# Designing a minibinder against ribosomal protein uL22c

The target is large ribosomal subunit protein uL22c from Chlorokybus atmophyticus.

Target sequence: MTQTGKSNIEAKAFARYITMSPYKVRRIVDQIRGRSYEEALMILQFMPYRACNPVLKVLYSAAANAKHNLGLNKSELSISEVKVDQGPVMKRFQPRAQGRGYPIRKPTCHISLTVKGLK

Starting binder sequence: PPEPTPAEKDAILWRLIRAIGRENGIEIPDSATADENLQALIRGASPKDRSLAEFLLEQYRAMLAQ

A model of the two together, with the target as the first chain:
Amino acid sequence: MTQTGKSNIEAKAFARYITMSPYKVRRIVDQIRGRSYEEALMILQFMPYRACNPVLKVLYSAAANAKHNLGLNKSELSISEVKVDQGPVMKRFQPRAQGRGYPIRKPTCHISLTVKGLK
Amino acid sequence: PPEPTPAEKDAILWRLIRAIGRENGIEIPDSATADENLQALIRGASPKDRSLAEFLLEQYRAMLAQ
């Protein structure tokens, strides 16, 4: 009863090296930050974007961690923090007929999602 | 996981509209369209919920244009 720190009432999940633009993923997570788990799920299911899939996976993982570590059900959860960090930019050569290769830029990102109890 | 059908997306949209309206004290009449109700939310909801309503309206209109 005396421990009220964030680590005692919060559960986290991570997804690293997602081959998607951090900009596109940030637009999505901005809509779910601070919302209940149920609202966030509805928002993500409504959106037509491929980038919703890794966000959904991290959300599911965070909720599973909350249930396992804290005994909290999905109806008791809200999203307290979501961060999207830029990951390494993968650069690849694509050979050109006129000699020199051309770099192809493939962005990556890392998603960190924290849930907490509503009560 | 499979994408929701158009009917499932419509149901999700209406659940969101009604949840936002309820939390902001804004009436969501059954006779109004989703577009009309989302515009009402944009006019009257808190800044955070207004931002979501604007996003939902944008997505709803994009779906109709297909």

Every structure and outcome here comes from a prediction model, and none is a laboratory measurement.

## 1. K48R + M63F

This mutant underperforms the starting design in silico and is dropped. In binder helix 3, Lys48 lies against target Arg35 and hydrogen-bonds to it through its own backbone. Arg48 loses both interactions, keeping a hydrogen bond to the target's Arg33 backbone and the positive charge near Arg35. Binder Phe63 also gives up the contact methionine makes with target Phe46. Either loss could matter.

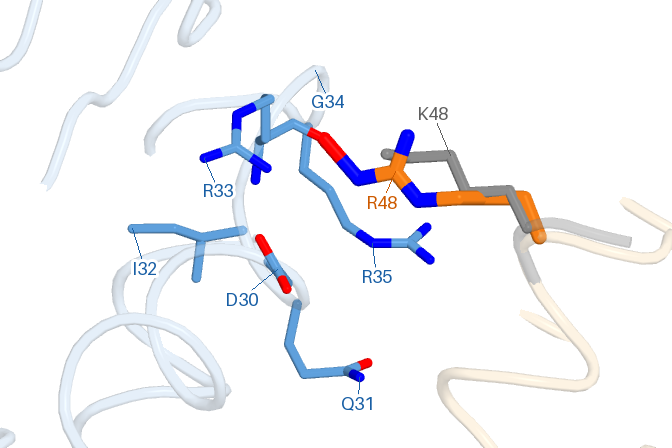
K48R near target Arg33, Gly34 and Arg35, with the old side chain gray, the new one orange and target residues blue. Each close-up shows one of several predicted models, with close polar atoms joined by dashes; some don't hold up in repeat predictions, and the text doesn't count them.

## 2. I12T + L16I + E58D

The modelled interface deteriorates, so the starting design remains the parent. In binder helix 1, positions 12 and 16 keep touching target Met42, position 16 retains Ile43, and both now reach Phe46. Position 58 has no stable contact before or after. The contacts do not explain the decline, though threonine and isoleucine are β-branched and generally less comfortable in helices than leucine.

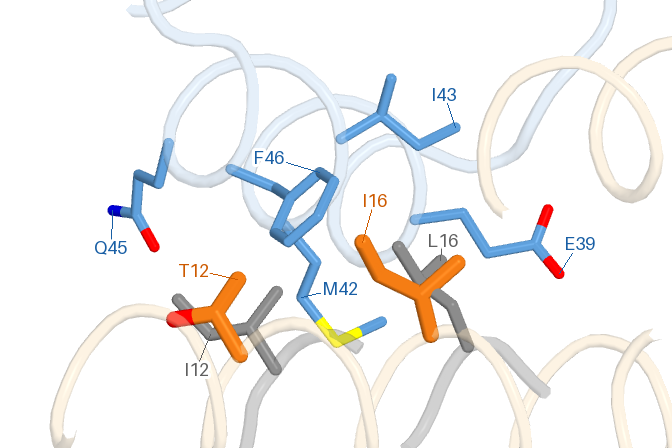
L16I and I12T beside target Met42, Ile43 and Phe46.

## 3. Q59V

Q59V scores above the parent and takes its place. Binder Gln59, in helix 3, touches target Phe46 and hydrogen-bonds to Tyr49. Valine trades that bond for nonpolar contact spanning Phe46, Pro48 and Tyr49, a patch that seems to suit a compact hydrophobic group. Hydrogen bonds also appear elsewhere, from binder Lys9 to the target's Phe46 backbone, and from binder Ser51 and the Leu52 backbone to target Gln31.

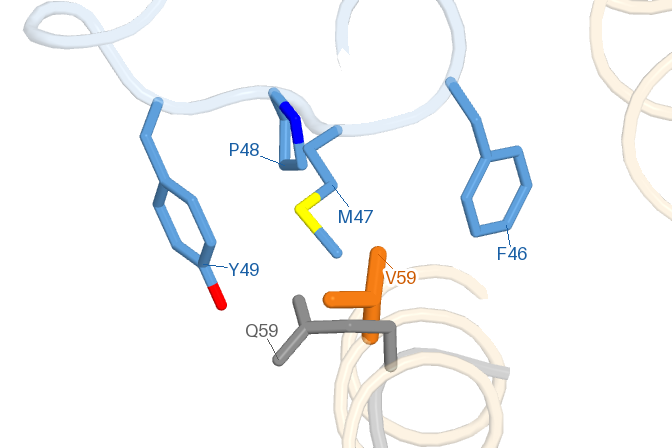
Q59V beside target Phe46, Pro48 and Tyr49.

## 4. L16W + L52M

The pair scores far below the parent and is discarded. In the parent, binder Leu16 meets target Met42 and Ile43, while binder Leu52 meets Gln31, Arg35 and Ile43. The model cannot place the mutant reliably. Tryptophan may be too bulky here, but methionine's effect cannot be separated out.

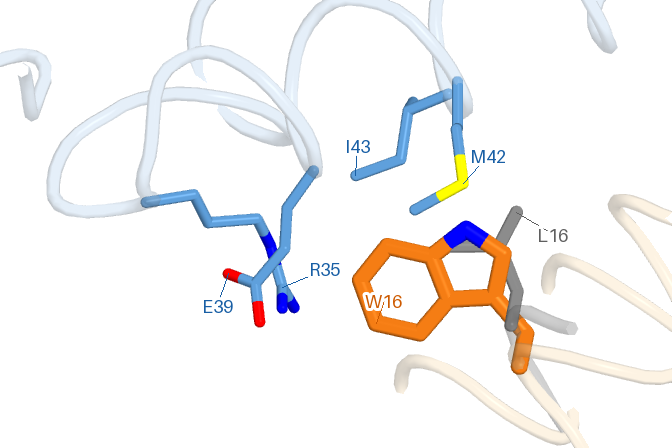
L16W near target Glu39, Met42 and Ile43.

## 5. P1R + S51G + L52P

This mutant is much less likely to bind, by the model, and the parent stays. Its docking is too uncertain to read. Binder Pro1 is marginal to the interface, but Gly51 lacks the hydroxyl that bonds to target Gln31, and Pro52 removes leucine's side chain. Adjacent glycine and proline could also disrupt helix 3.

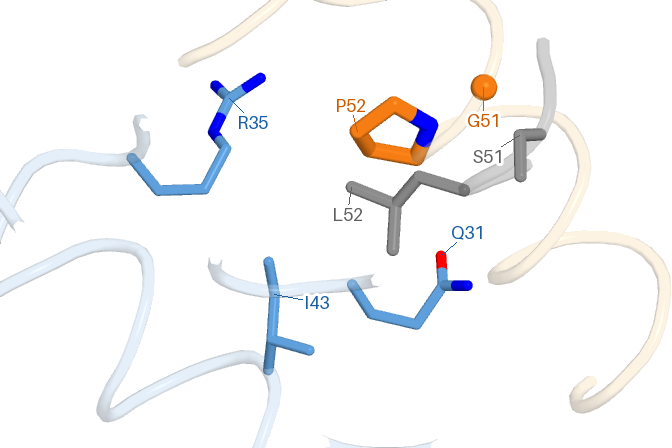
L52P and S51G near target Gln31, Arg35 and Ile43.

## 6. L16Y + F55K

These substitutions are predicted to destabilize the complex severely and are not kept. No dependable binding mode emerges. Binder Phe55 normally rests against target Gln31, Met47 and Tyr49, so lysine would bring charge to a largely nonpolar site. Tyr16 may also crowd target Met42 and Ile43.

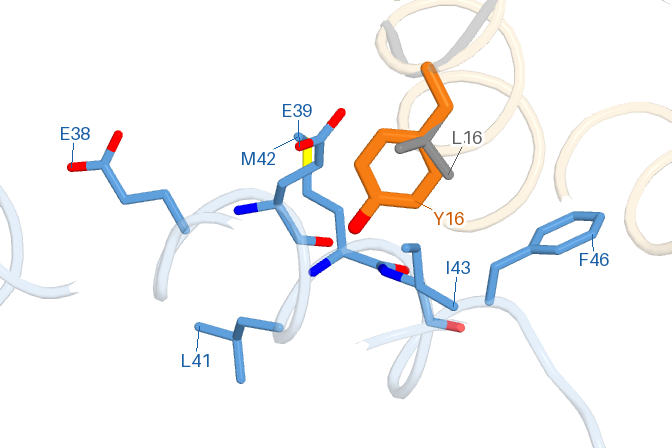
L16Y laid onto the parent's pose, near target Met42, Ile43 and Phe46.

## 7. L56F

L56F underperforms heavily in silico, leaving the parent unchanged. Binder Leu56, in helix 3, touches target Phe46, and phenylalanine extends the contact to Ile43 and Met47. Touching more of the target need not mean fitting it better: the ring may be too large for the space, although the contacts alone do not show why it loses.

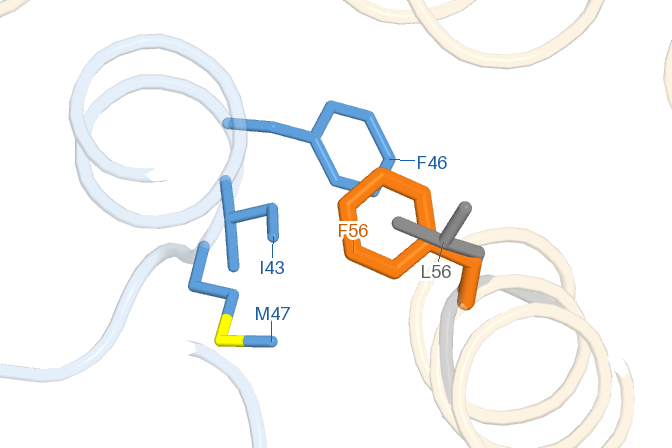
L56F beside target Ile43, Phe46 and Met47.

## 8. K48D + L52Y + V59Y

The mutant scores far below the parent and is set aside. Its position on the target is unresolved. Binder Asp48 could in principle complement target Arg35, but it arrives with tyrosines replacing the smaller Leu52 and Val59. Crowding near target Ile43 or Phe46 is plausible, and the charge reversal cannot be judged alone.

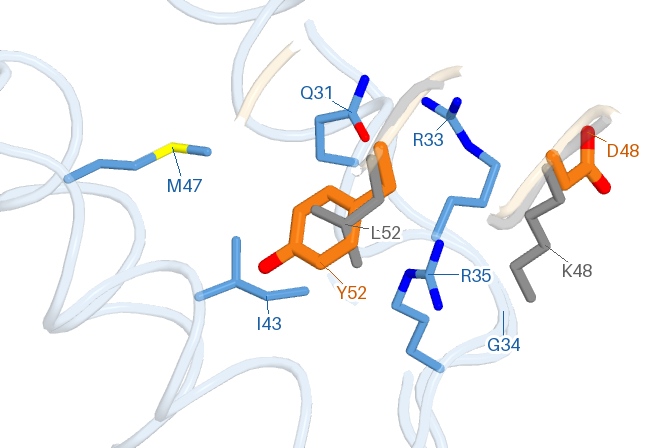
L52Y and K48D laid onto the parent's pose, near target Gln31, Arg35 and Ile43.

## 9. I12R + R15L + E23R

The modelled interface deteriorates sharply, and the parent is retained. All these positions lie in binder helix 1. Arg12 leaves target Met42 for Gln45, while Leu15 keeps arginine's contact with Met42. Arg23 turns a like-charge pairing with target Glu39 into a salt bridge, though it sits near Arg35. Binder Pro4 loses target Gln45 and binder Lys9 loses Phe46, suggesting that the start of the helix is dislodged.

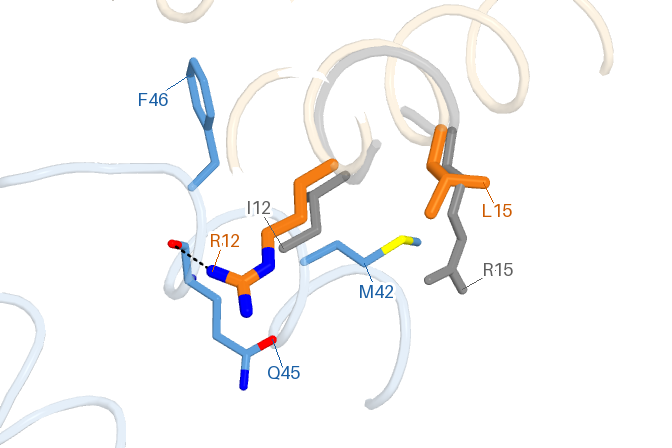
I12R and R15L near target Met42, Gln45 and Phe46.

## 10. R15Y

R15Y scores about level with the parent and is not adopted. Binder Tyr15 lies against target Met42 just as arginine does, so a ring can apparently stand in for arginine's aliphatic stem. Binder Ile12 gains contact with target Phe46, while Lys9 loses its hydrogen bond to that residue's backbone.

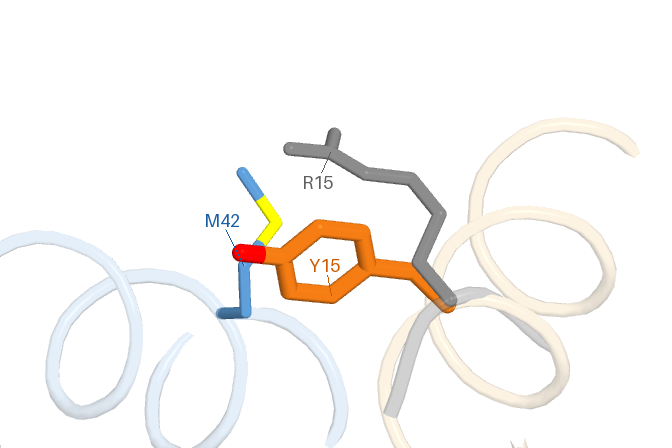
R15Y beside target Met42.

## 11. L16F + L52I

By the model, this pair is far less likely to bind, and it is dropped. No trustworthy arrangement is found. Both binder leucines touch target Ile43, and both replacements are hydrophobic, so shape probably matters. Every aromatic tried at position 16 has fared badly, though always alongside another substitution.

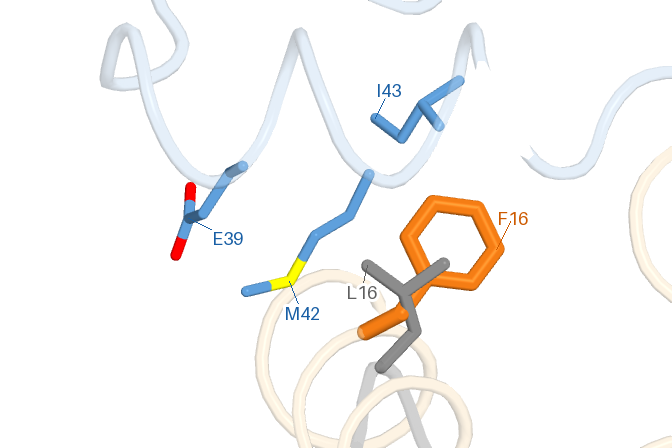
L16F near target Glu39, Met42 and Ile43.

## 12. E23R + K48F

This mutant outperforms the parent in silico and is carried forward. Binder Arg23 again forms a salt bridge with target Glu39, although it remains near Arg35. Binder Phe48 removes lysine's positive charge beside Arg35, lies against target Gly34 and Arg35, and makes a backbone hydrogen bond to the latter. Both changes plausibly improve the charge match.

Binder Leu16 also gains target Glu39, while Leu52 loses its bond to target Gln31, Phe55 leaves Tyr49 and Val59 leaves Pro48. With E23R present here too, mutant 9's decline more likely involves its other substitutions.

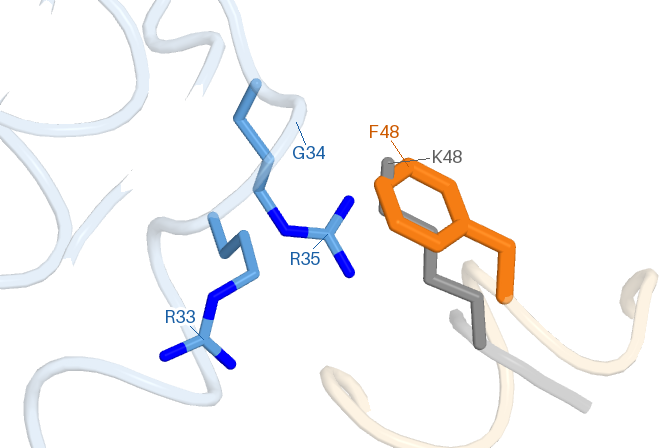
K48F beside target Arg33, Gly34 and Arg35.

## 13. L16M + F48Q + S51H

The combination scores below the new parent and is not kept. Binder Met16 retains target Met42 and Ile43 but exchanges Glu39 for Phe46. Binder Gln48 still touches target Arg35, yet loses Gly34 and the backbone hydrogen bond. His51 preserves serine's bond to target Gln31. A looser hold on the Gly34–Arg35 loop is one possible cause.

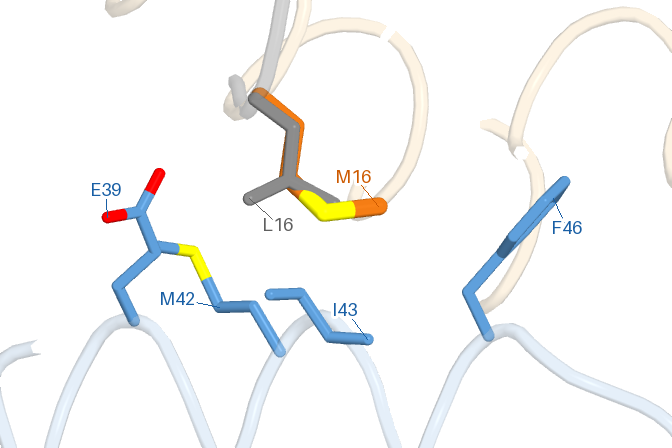
L16M among target Glu39, Met42, Ile43 and Phe46.

## 14. R15F + D49Q + L52V

The model predicts strong destabilization of the complex, so the parent stands. The mutant has no reliable placement. Binder Gln49 lacks the charge for aspartate's salt bridge with target Arg35, and Val52 may be too short to span Arg35 and Ile43. Phe15 is a weaker suspect, since tyrosine is tolerated there.

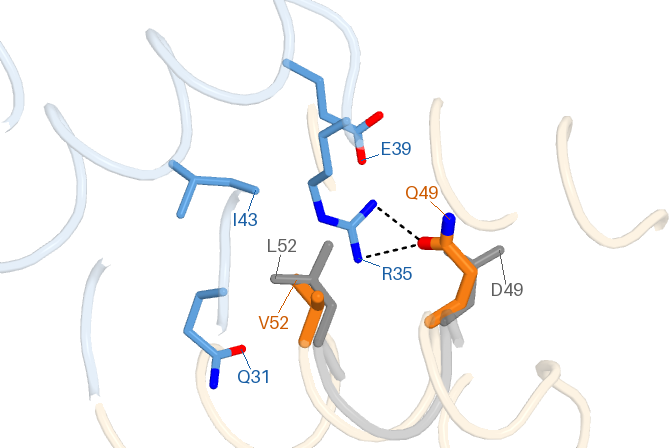
L52V and D49Q near target Arg35 and Ile43.

## 15. P4K + A19R + L52E

The modelled interface improves, and this mutant becomes the parent. Binder Lys4, in the N-terminal loop, keeps proline's contact with target Gln45. In helix 1, Ala19 has no steady partner, whereas Arg19 touches target Met42 and forms salt bridges with Glu38 and Glu39.

Binder Glu52 preserves leucine's contacts with target Arg35 and Ile43 and adds a salt bridge to Arg35, while also touching the like-charged Glu39. Binder Asp49 loses its bridge to Arg35, and Ser51 gains a hydrogen bond to it. Charge complementarity probably helps, but no single substitution can take the credit.

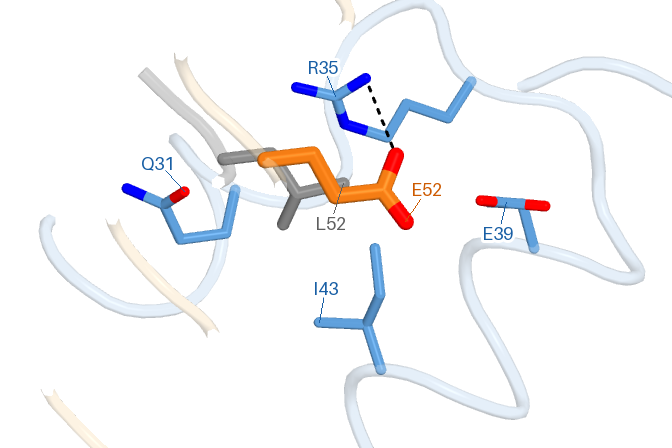
L52E among target Arg35, Glu39 and Ile43.

## 16. E52D

E52D scores far below the parent, so glutamate stays. Binder Asp52 keeps the salt bridge to target Arg35 and the nearby like charge of Glu39, but no longer nestles against those residues or Ile43. Binder Leu16 also loses Glu39, and Phe48 loses target Gly34 and its backbone bond to Arg35. With charge unchanged, glutamate's extra methylene appears important for the fit.

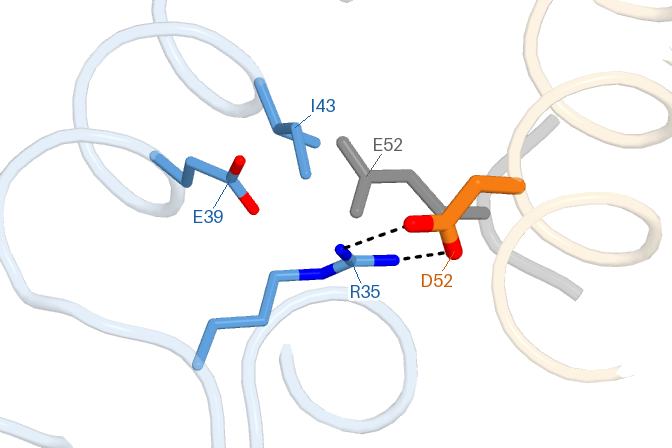
E52D near target Arg35, Glu39 and Ile43.

## 17. K9F

K9F underperforms in silico and is not adopted. In binder helix 1, Lys9 both touches target Phe46 and hydrogen-bonds to its backbone. Phenylalanine keeps only the nonpolar contact, while binder Ile12 gains Phe46. The missing bond may contribute, but R15Y loses it with little effect, so it is unlikely to be the whole explanation.

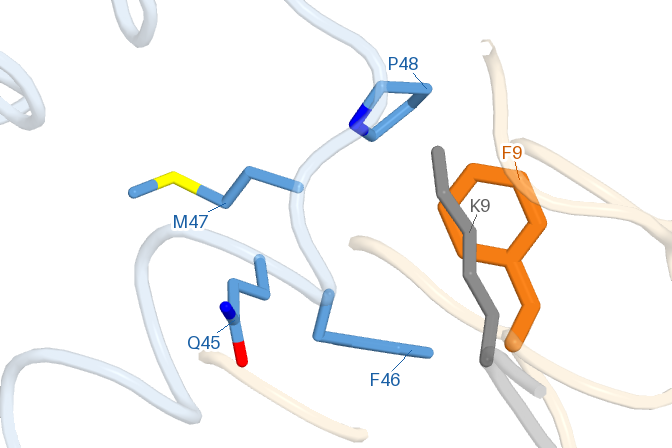
K9F beside target Gln45, Phe46 and Met47.

## What the target wants from a binder

The best design is mutant 15, which carries P4K + A19R + E23R + K48F + L52E + Q59V. It scores far above the starting design, and its interface is predicted with confidence.

Final binder sequence: PPEKTPAEKDAILWRLIRRIGRRNGIEIPDSATADENLQALIRGASPFDRSEAEFLLEVYRAMLAQ

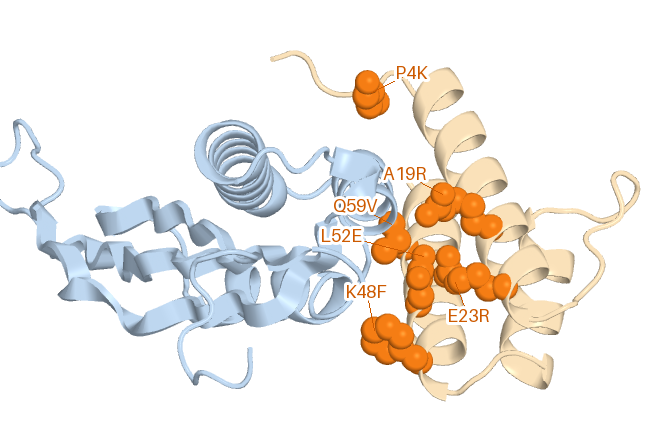
The final complex, with the target pale blue, the binder pale orange and side chains that differ from the start as orange spheres.

The predictions favor a closely fitted nonpolar center. Binder Ile12 and Leu16 cover target Met42, with Leu16 also reaching Ile43. Binder Leu13, Leu56, Val59 and Met63 surround target Phe46, and Phe55 meets Gln31 and Met47. Single substitutions support valine over glutamine at 59, leucine over phenylalanine at 56, and lysine over phenylalanine at 9. Position 15 accepts arginine or tyrosine.

Around that center, the model favors matched charges. Binder Arg19 and Arg23 face the acidic patch of target Glu38 and Glu39, and binder Glu58 pairs with target Arg27. Target Arg35 is met by an uncharged ring at binder position 48, a hydroxyl at 51 and a glutamate at 52 long enough to reach Ile43.

The predictions argue against added bulk at binder position 56 and a shortened acid at 52. More tentatively, because these come only in combinations, they disfavor aromatics at 16, positive charge at 12 or 55, and helix-breaking residues at 51 and 52.